The target was a zinc finger CGNR domain-containing protein from Thiodiazotropha.

Target sequence: MKEIPEGLWLLLALTDSESELRALENKYGKLGGGSSKASIDDLYAFDLDIFLGAVEVSLHTISQEMREKWDPVLLDRLYKEDKFRNERDPREKAFSTFLDWLNTGLRFEEVIVQAEWEGATLVLKPLTRTLLAKAWLQLYEAMSNPVPWKQCDYCKTPFPIRRKGAIYCSDSCRAGAYKKRKGILK

Starting minibinder sequence: MIRALRELLARVEAYIERFIKNPSMDLDDAEEELREMERELEELERKVDAIEEEDEETERAKELVEEIENKLDMLDYLIKLRRKRKKRRR

Here is the predicted structure of the unmutated complex.
Amino acid sequence: MKEIPEGLWLLLALTDSESELRALENKYGKLGGGSSKASIDDLYAFDLDIFLGAVEVSLHTISQEMREKWDPVLLDRLYKEDKFRNERDPREKAFSTFLDWLNTGLRFEEVIVQAEWEGATLVLKPLTRTLLAKAWLQLYEAMSNPVPWKQCDYCKTPFPIRRKGAIYCSDSCRAGAYKKRKGILK
Amino acid sequence: MIRALRELLARVEAYIERFIKNPSMDLDDAEEELREMERELEELERKVDAIEEEDEETERAKELVEEIENKLDMLDYLIKLRRKRKKRRR
Repeated sequence: MKEIPEGLWLLLALTDSESELRALENKYGKLGGGSSKASIDDLYAFDLDIFLGAVEVSLHTISQEMREKWDPVLLDRLYKEDKFRNERDPREKAFSTFLDWLNTGLRFEEVIVQAEWEGATLVLKPLTRTLLAKAWLQLYEAMSNPVPWKQCDYCKTPFPIRRKGAIYCSDSCRAGAYKKRKGILK
Repeated sequence: MIRALRELLARVEAYIERFIKNPSMDLDDAEEELREMERELEELERKVDAIEEEDEETERAKELVEEIENKLDMLDYLIKLRRKRKKRRR
């Protein structure tokens, strides 16, 4: 089982086909808590539709200045128009709408808080049992501390831009890109 | 007034849950149900807007109207997403 990337929430939002979604499940684990024999239609319609709606709405809660720092390829796929332009208070409407979507998704995916010991310190941590629940938590985290996002130039996985000029999501991808340019990897 | 709004909110929430849990639900039926619930909200909103007293009960009614509007907007979006997904798969 591969480590789940920070950009899983955007990978799911960019999925265009059943085969792409199946590939994500094979790579990172079960998308939802249903039967392992459930068809992709069941997974899509039950849980994923809410998530896709929430991601689209979430992009209206960040400033235009912040959106302009995102990878334009991501924005072109995820942010098409200002849905709230005609509202009396577009910012307030966007915030309340996103909150409704987020809380609905967190409830349906049963993202809960569980106490754990870290050494001698008692801490509360979110518990997620499915890939989609993890994606909901990532969406929350991304909107609570917004930064711009970009597709990795090597693996195409979305990652948060924390360092100016970053083009790879990891040191592993940077090394892989170098080796490919030198003809060491195919 | 408040009771009717609470009943409509509960109906809308129950329908959204049923829509989410039933991926093969007929989308034309879902749109018709959405329109019916929107018509009921419009009727109740007219009654709320006709109230000239601005007390806590009227404020609470206006908050319920807005909450119901948000839920209906969510259902509309979900229906549109499901239609788009079914078209793309073919």

All structures and binding effects were computed rather than measured, and they may be mistaken.

## Design 1

Changing isoleucine 20 to valine, asparagine 70 to alanine and arginine 88 to lysine seemed inconsequential for predicted binding. In the binder's first helix, Ile20 had packed against the target's Phe46, Ile50 and Phe108, whereas the shorter valine reached only Ile50. In the third helix, Ala70 gave up hydrogen bonds to target Lys93 and Asp100, while Lys88 gained a salt bridge to target Asp16. Gains and losses may have cancelled. The starting design remained the parent sequence.

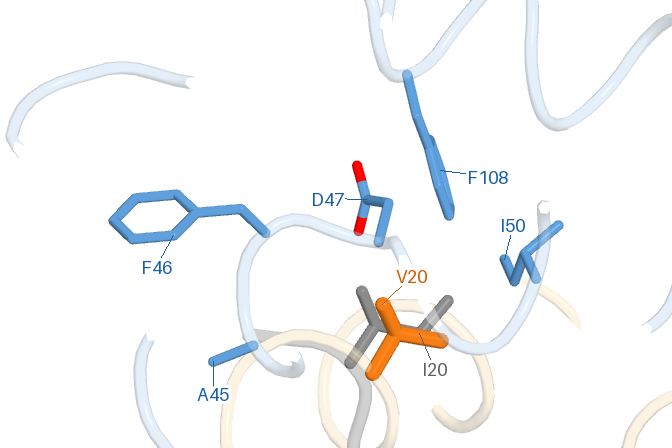
Isoleucine 20 (gray) to valine (orange), with target residues including Phe46, Ile50 and Phe108 in blue. Each close-up shows one of several predicted models, with close polar atoms joined by dashes; the discussion ignores those that don't recur across predictions.

## Design 2

When proline 23 to alanine, methionine 74 to glutamine and arginine 82 to valine were put into the binder, predicted affinity fell. No reliable binding arrangement emerged. In the parent sequence, the loop residue Pro23 had rested on target Asp42 and Ala45, Met74 had packed against Asp100, Trp101 and Thr104, and Arg82 had hydrogen-bonded to the Ala45 backbone. Any of the changes could have been responsible, and none was kept.

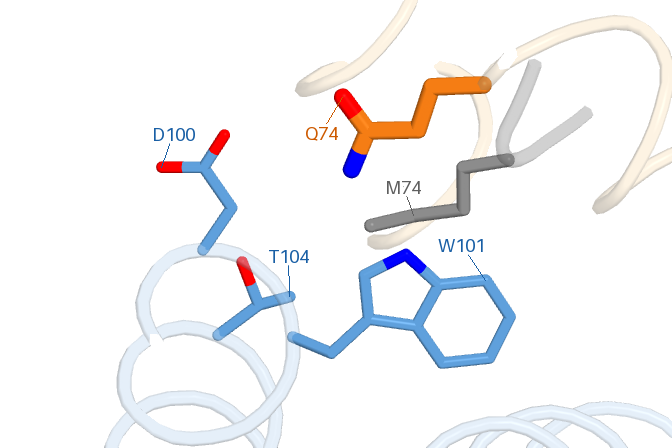
Methionine 74 to glutamine, with target Asp100, Trp101 and Thr104.

## Design 3

With isoleucine 20 changed to arginine, the complex was predicted to be far more stable. Arginine kept the packing on target Phe46 and Phe108, gave up Ile50, and added a salt bridge to Asp47 and a hydrogen bond to the Phe108 backbone. Its long stem apparently served as a hydrophobic contact while its charged tip reached polar partners that isoleucine could not use. Binder Glu66 and Asn70 also gained hydrogen bonds to target Ser96. This became the parent sequence.

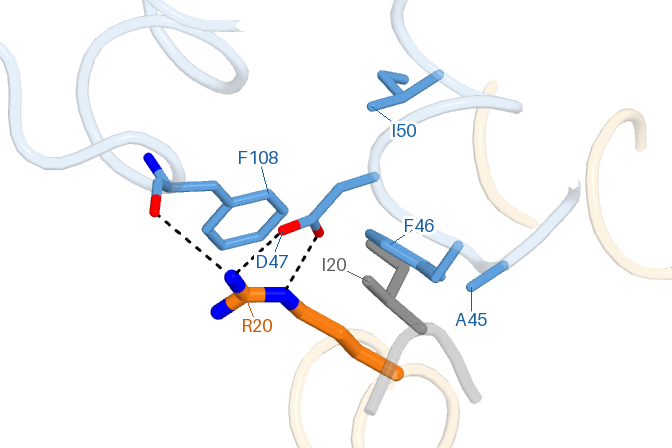
Isoleucine 20 to arginine, with target Phe46, Asp47, Ile50 and Phe108.

## Design 4

The variant with arginine 20 to tyrosine, glutamate 67 to arginine and asparagine 70 to tyrosine was predicted to perform far worse than the parent sequence. It could not be placed on the target with confidence. Tyrosine could not reproduce Arg20's salt bridge, and a bulky ring may have fitted poorly where Asn70 had hydrogen-bonded to target Lys93, Ser96 and Thr97. Any benefit from removing Glu67's negative charge beside target Asp100 was hidden. The changes were dropped.

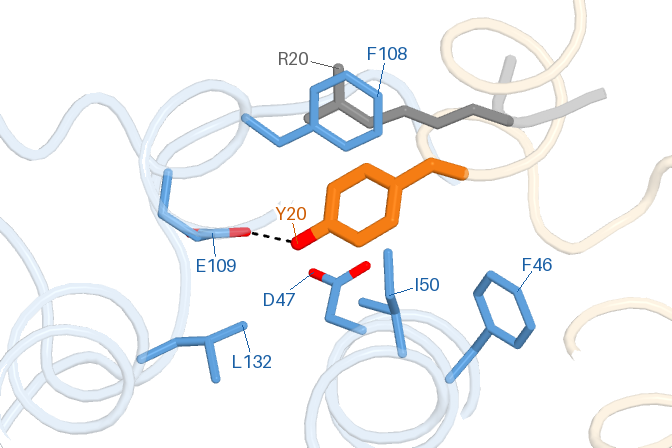
Arginine 20 to tyrosine, with target Phe46, Asp47, Phe108 and Glu109.

## Design 5

Together, arginine 20 to leucine, glutamate 67 to histidine and methionine 74 to glutamine seemed strongly unfavorable to predicted binding. The binder shifted on the target. Leu20 still packed against target Phe46 and Phe108 but lacked arginine's polar bonds. Gln74 kept contact with Trp101 and hydrogen-bonded to Thr104, but lost Ile50. His67 gained a hydrogen bond to Asp100, which apparently could not offset the losses. The parent sequence was retained.

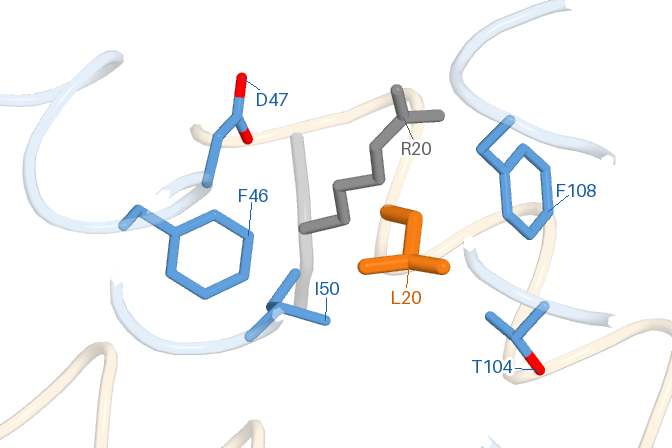
Arginine 20 to leucine, with target Phe46, Asp47 and Phe108.

## Design 6

When leucine 81 was changed to lysine, modelled affinity for the target rose. Both side chains packed against target Asp49 from the third helix. A positive charge plausibly suited this acidic neighbor better than a hydrocarbon did, although no salt bridge appeared and the contacts did not fully explain the gain. Nearby, binder Tyr77 also came to rest on Asp49. Lys81 joined Arg20 in the parent sequence.

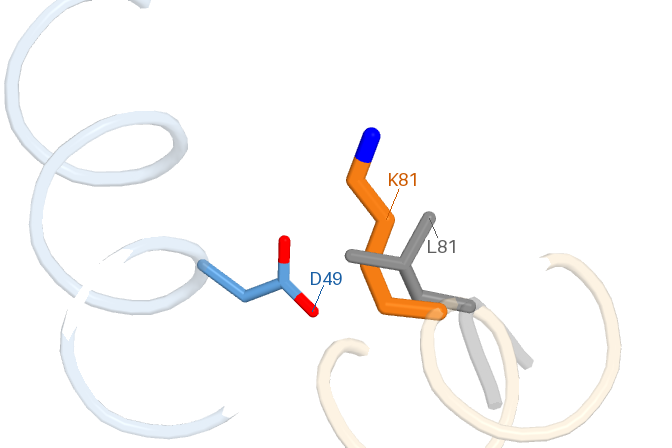
Leucine 81 to lysine, with target Asp49.

## Design 7

Once the binder acquired arginine 20 to tyrosine, tyrosine 77 to aspartate and leucine 78 to alanine, the computed complex was less stable. Tyr20 packed well and hydrogen-bonded to target Glu109, but the Asp47 salt bridge was gone. Asp77 lost tyrosine's hydrogen bonds to the target backbone at Asp49 and Gly53, and although it paired with Lys83, it sat near the like-charged Glu56. Ala78 only grazed Ile50, where leucine had packed against Phe46, Asp49 and Ile50. None was carried forward.

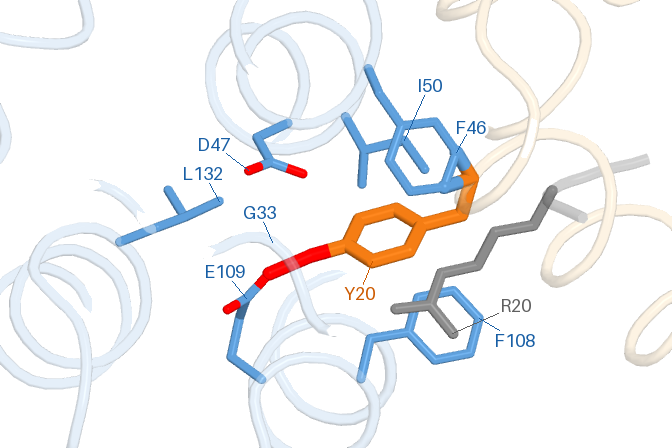
Arginine 20 to tyrosine, with target Phe46, Ile50, Phe108 and Glu109.

## Design 8

Against the target, the variant with lysine 71 to glutamate, leucine 78 to glutamate and arginine 82 to glutamine was expected to perform far worse than the parent sequence. Its position on the target was unresolved. Lys71 had formed a salt bridge with target Asp100 and Leu78 had packed beside Asp49, so the glutamates probably brought negative charge toward acidic residues. Arg82 had only brushed Phe46. The set was discarded.

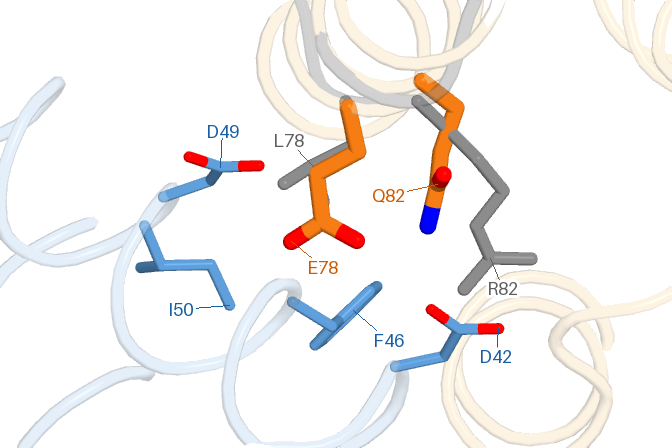
Leucine 78 to glutamate and arginine 82 to glutamine, overlaid on the parent sequence's pose, with target Phe46, Asp49 and Ile50.

## Design 9

Methionine 74 to tyrosine, on its own, appeared highly unfavorable to predicted binding. No dependable bound structure was obtained. Met74 had packed against target Trp101 and Thr104, and a rigid ring may have been too bulky there. Together with the earlier glutamine variants, this suggested a site suited to a flexible, nonpolar side chain. Methionine stayed.

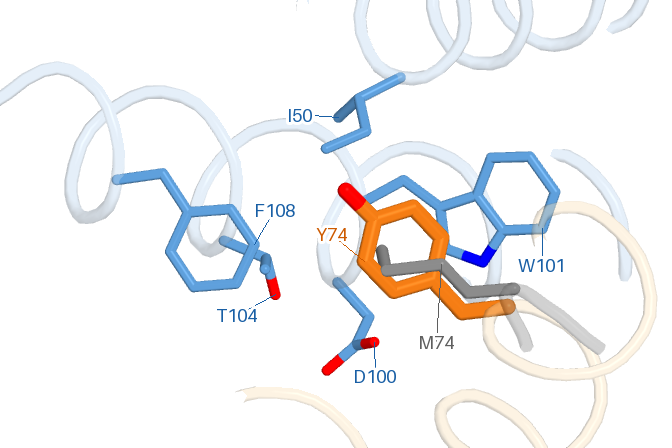
Methionine 74 to tyrosine, with target Ile50, Trp101 and Thr104.

## Design 10

With aspartate 55 changed to asparagine, predicted affinity held. This binder loop position made no lasting contact with the target in either form, which probably explained why its charge mattered little. The change was not kept.

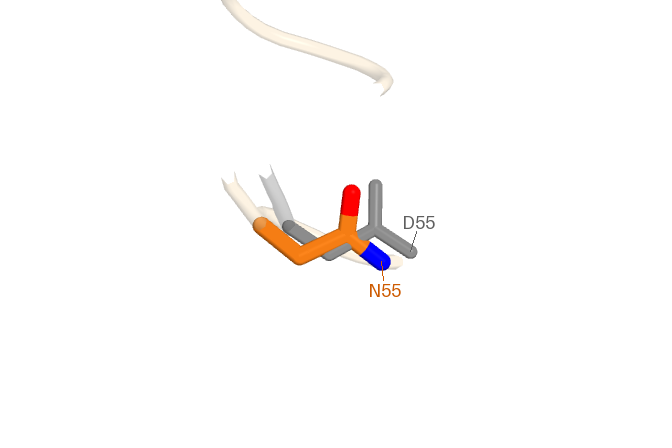
Aspartate 55 to asparagine, with no target residue close enough to be drawn.

## Design 11

After arginine 89 was changed to glutamate, the modelled complex was about as stable as before. Arg89, at the end of the third helix, had formed a salt bridge with target Asp42, while glutamate found no steady partner. That peripheral ion pair apparently contributed little, perhaps because it was exposed to water. The parent sequence stood.

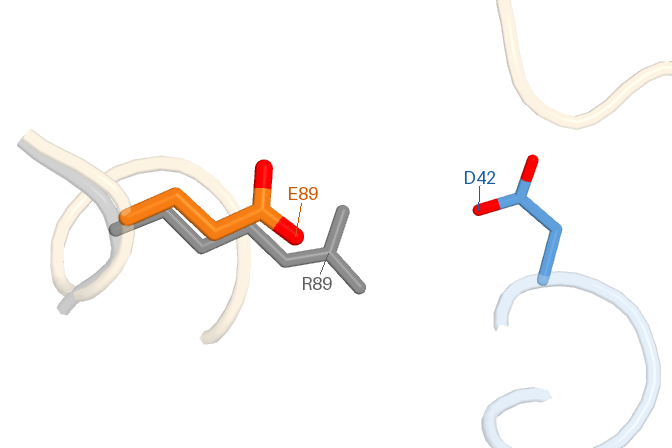
Arginine 89 to glutamate, with target Asp42.

## Design 12

The variant carrying isoleucine 16 to proline, arginine 20 to asparagine and lysine 71 to tyrosine performed far worse in prediction than the parent sequence. Pro16 lost isoleucine's light contact with target Phe46 and Phe108, and may have strained the first helix. The short Asn20 kept only Phe46. Tyr71 traded the salt bridge to target Asp100 for a hydrogen bond to Thr104. These effects could not be separated, and the changes were dropped.

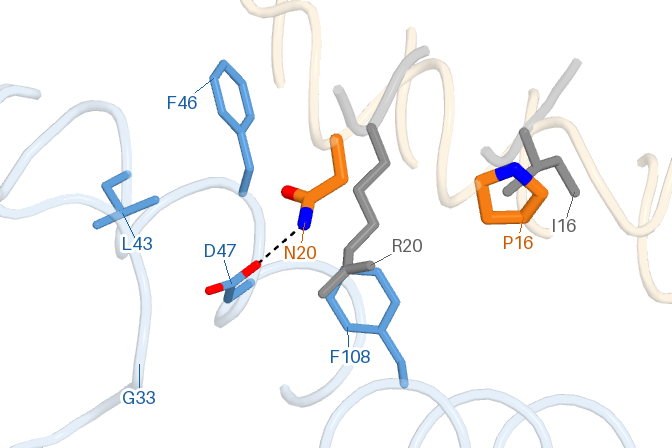
Arginine 20 to asparagine and isoleucine 16 to proline, with target Phe46, Asp47 and Phe108.

## Design 13

It seemed that glutamate 17 to aspartate, lysine 71 to glutamate and arginine 85 to leucine were jointly unfavorable to computed binding. Each removed a salt bridge. Asp17 still touched target Phe108 but no longer paired with Arg107, Glu71 hydrogen-bonded to Thr104 instead of pairing with Asp100, and Leu85 lost Asp49 and scarcely reached Ala45. Poorer charge matching was a likely cause. None was retained.

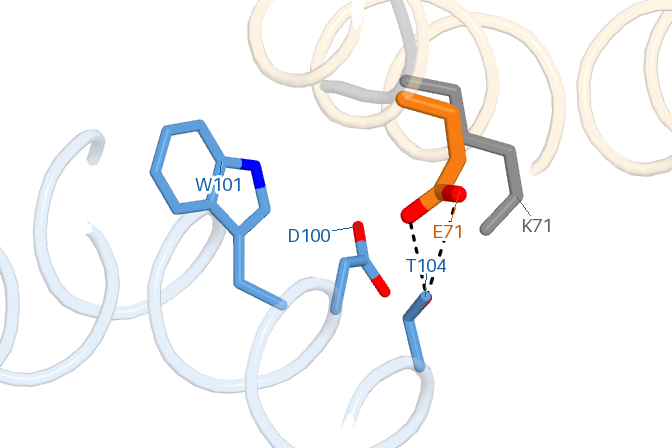
Lysine 71 to glutamate, with target Asp100, Trp101 and Thr104.

## Design 14

When arginine 20 to methionine was put into the binder, predicted affinity fell steeply. Methionine packed against target Ile50 and Phe108 but lost Phe46, the Asp47 salt bridge and the hydrogen bond to the Phe108 backbone. This lone change suggested that a long, flexible side chain was not enough without arginine's charged tip. Arg20 stayed.

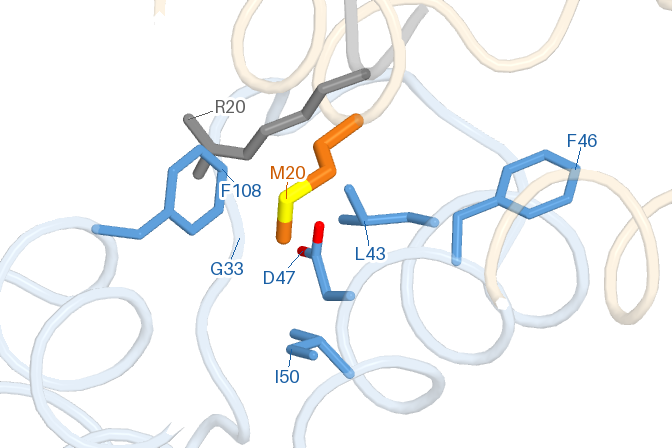
Arginine 20 to methionine, with target Phe46, Asp47, Ile50 and Phe108.

## Design 15

With proline 23 changed to leucine, the complex was expected to be roughly as stable as before. Leucine packed against target Asp42 as proline had, so this loop contact did not appear to need the proline ring. Binder Arg85 gained a salt bridge to target Asp41 without evident benefit. The change was not adopted.

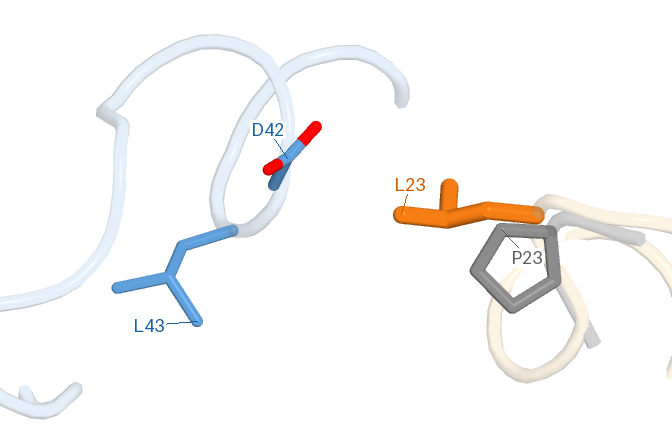
Proline 23 to leucine, with target Asp42 and Leu43.

## Design 16

The glutamate 66 to glutamine variant was predicted to perform on par with the parent sequence. Both side chains packed against target Ser96 and hydrogen-bonded to it, an interaction that evidently needed no charge. Glutamate was left in place.

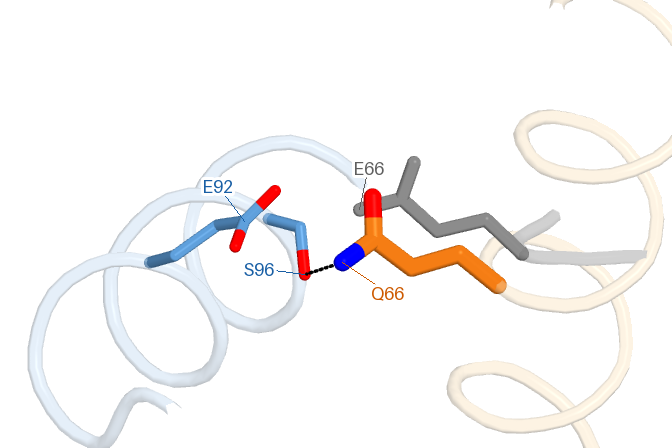
Glutamate 66 to glutamine, with target Glu92 and Ser96.

## Design 17

Glutamate 67 to histidine, glutamate 69 to serine and arginine 90 to glutamine together seemed favorable to predicted binding. Glu67 had sat near the like-charged target Asp100, whereas His67 packed against it and hydrogen-bonded to it. Ser69 replaced a salt bridge to target Lys93 with a hydrogen bond, and position 90 had no steady contact before or after. Binder Glu66 now paired with Lys93, and Asn70 bonded to Asp100 as Lys71 let go of it. Relief of repulsion was a plausible explanation, though no change was isolated. All three entered the parent sequence.

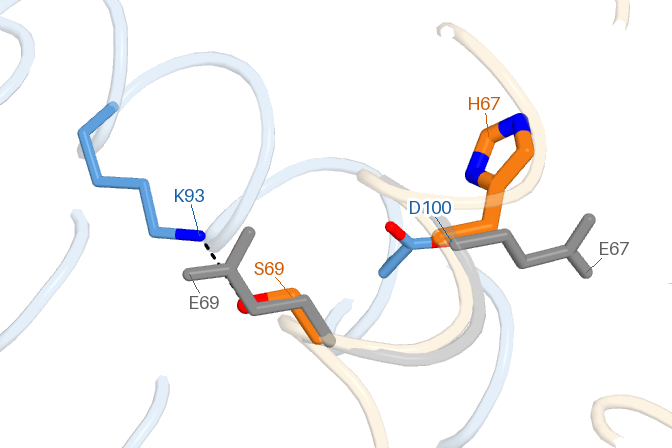
Glutamate 67 to histidine and glutamate 69 to serine, with target Lys93 and Asp100.

## Design 18

When leucine 78 to lysine, arginine 85 to lysine and arginine 88 to tyrosine were introduced, modelled affinity dropped sharply. Lys78 gained a salt bridge to target Asp49 but lost the packing on Ile50. Lys85 kept its bridge to Asp49 but left Ala45, and position 88 remained without a steady partner. The extra ion pair may not have repaid the lost hydrophobic contact. The changes were discarded.

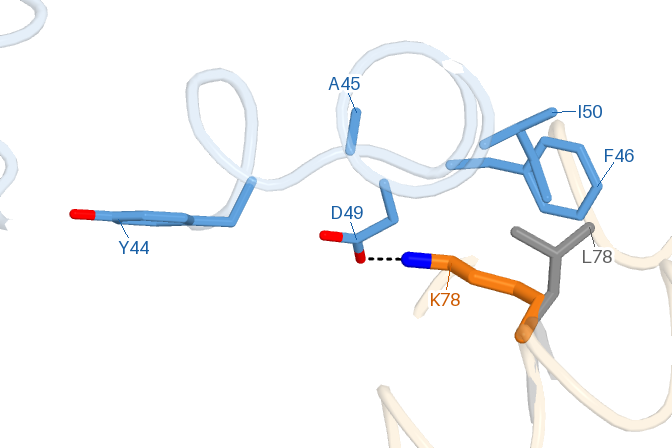
Leucine 78 to lysine, with target Phe46, Asp49 and Ile50.

## The final design and what the predictions favored

Design 17 was the best overall, predicted to bind far better than the starting design and with a confidently modelled interface. It carried isoleucine 20 to arginine, glutamate 67 to histidine, glutamate 69 to serine, leucine 81 to lysine and arginine 90 to glutamine.

Final sequence: MIRALRELLARVEAYIERFRKNPSMDLDDAEEELREMERELEELERKVDAIEEEDEETERAKELVEHISNKLDMLDYLIKKRRKRKKRRQ

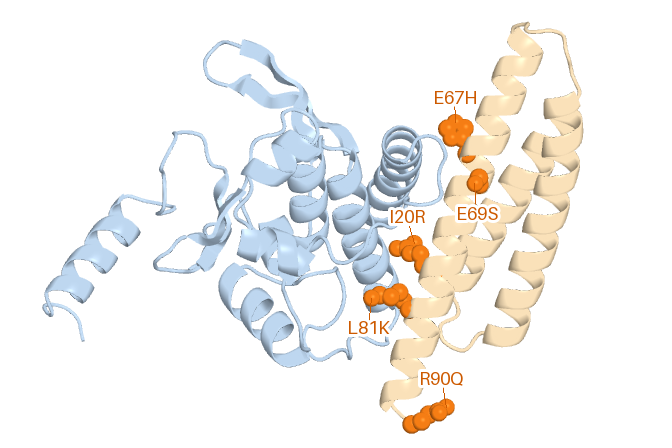
The final complex, with the target in pale blue, the binder in pale orange and the side chains that differ from the start as orange spheres.

The predictions most clearly favored arginine at binder position 20, packing against target Phe46 and Phe108 while bonding to Asp47 and the Phe108 backbone. Along the third helix, they favored methionine at 74 against target Trp101 and Thr104, and lysine at 81 beside Asp49. Evidence from combined changes also supported tyrosine at 77, leucine at 78 against target Phe46 and Ile50, arginine at 85 paired with Asp49, and glutamate at 17 paired with Arg107. Near target Lys93, Ser96 and Asp100, the preferred design used neutral hydrogen-bonding side chains: His67, Ser69 and Asn70.

Binder positions 23, 55, 66 and 89 tolerated the single changes tried. The predictions argued against replacing Arg20 or putting a bulky ring at 74 and, less directly, against shrinking or charging Leu78 or bringing acidic side chains toward the target's Asp49 and Asp100.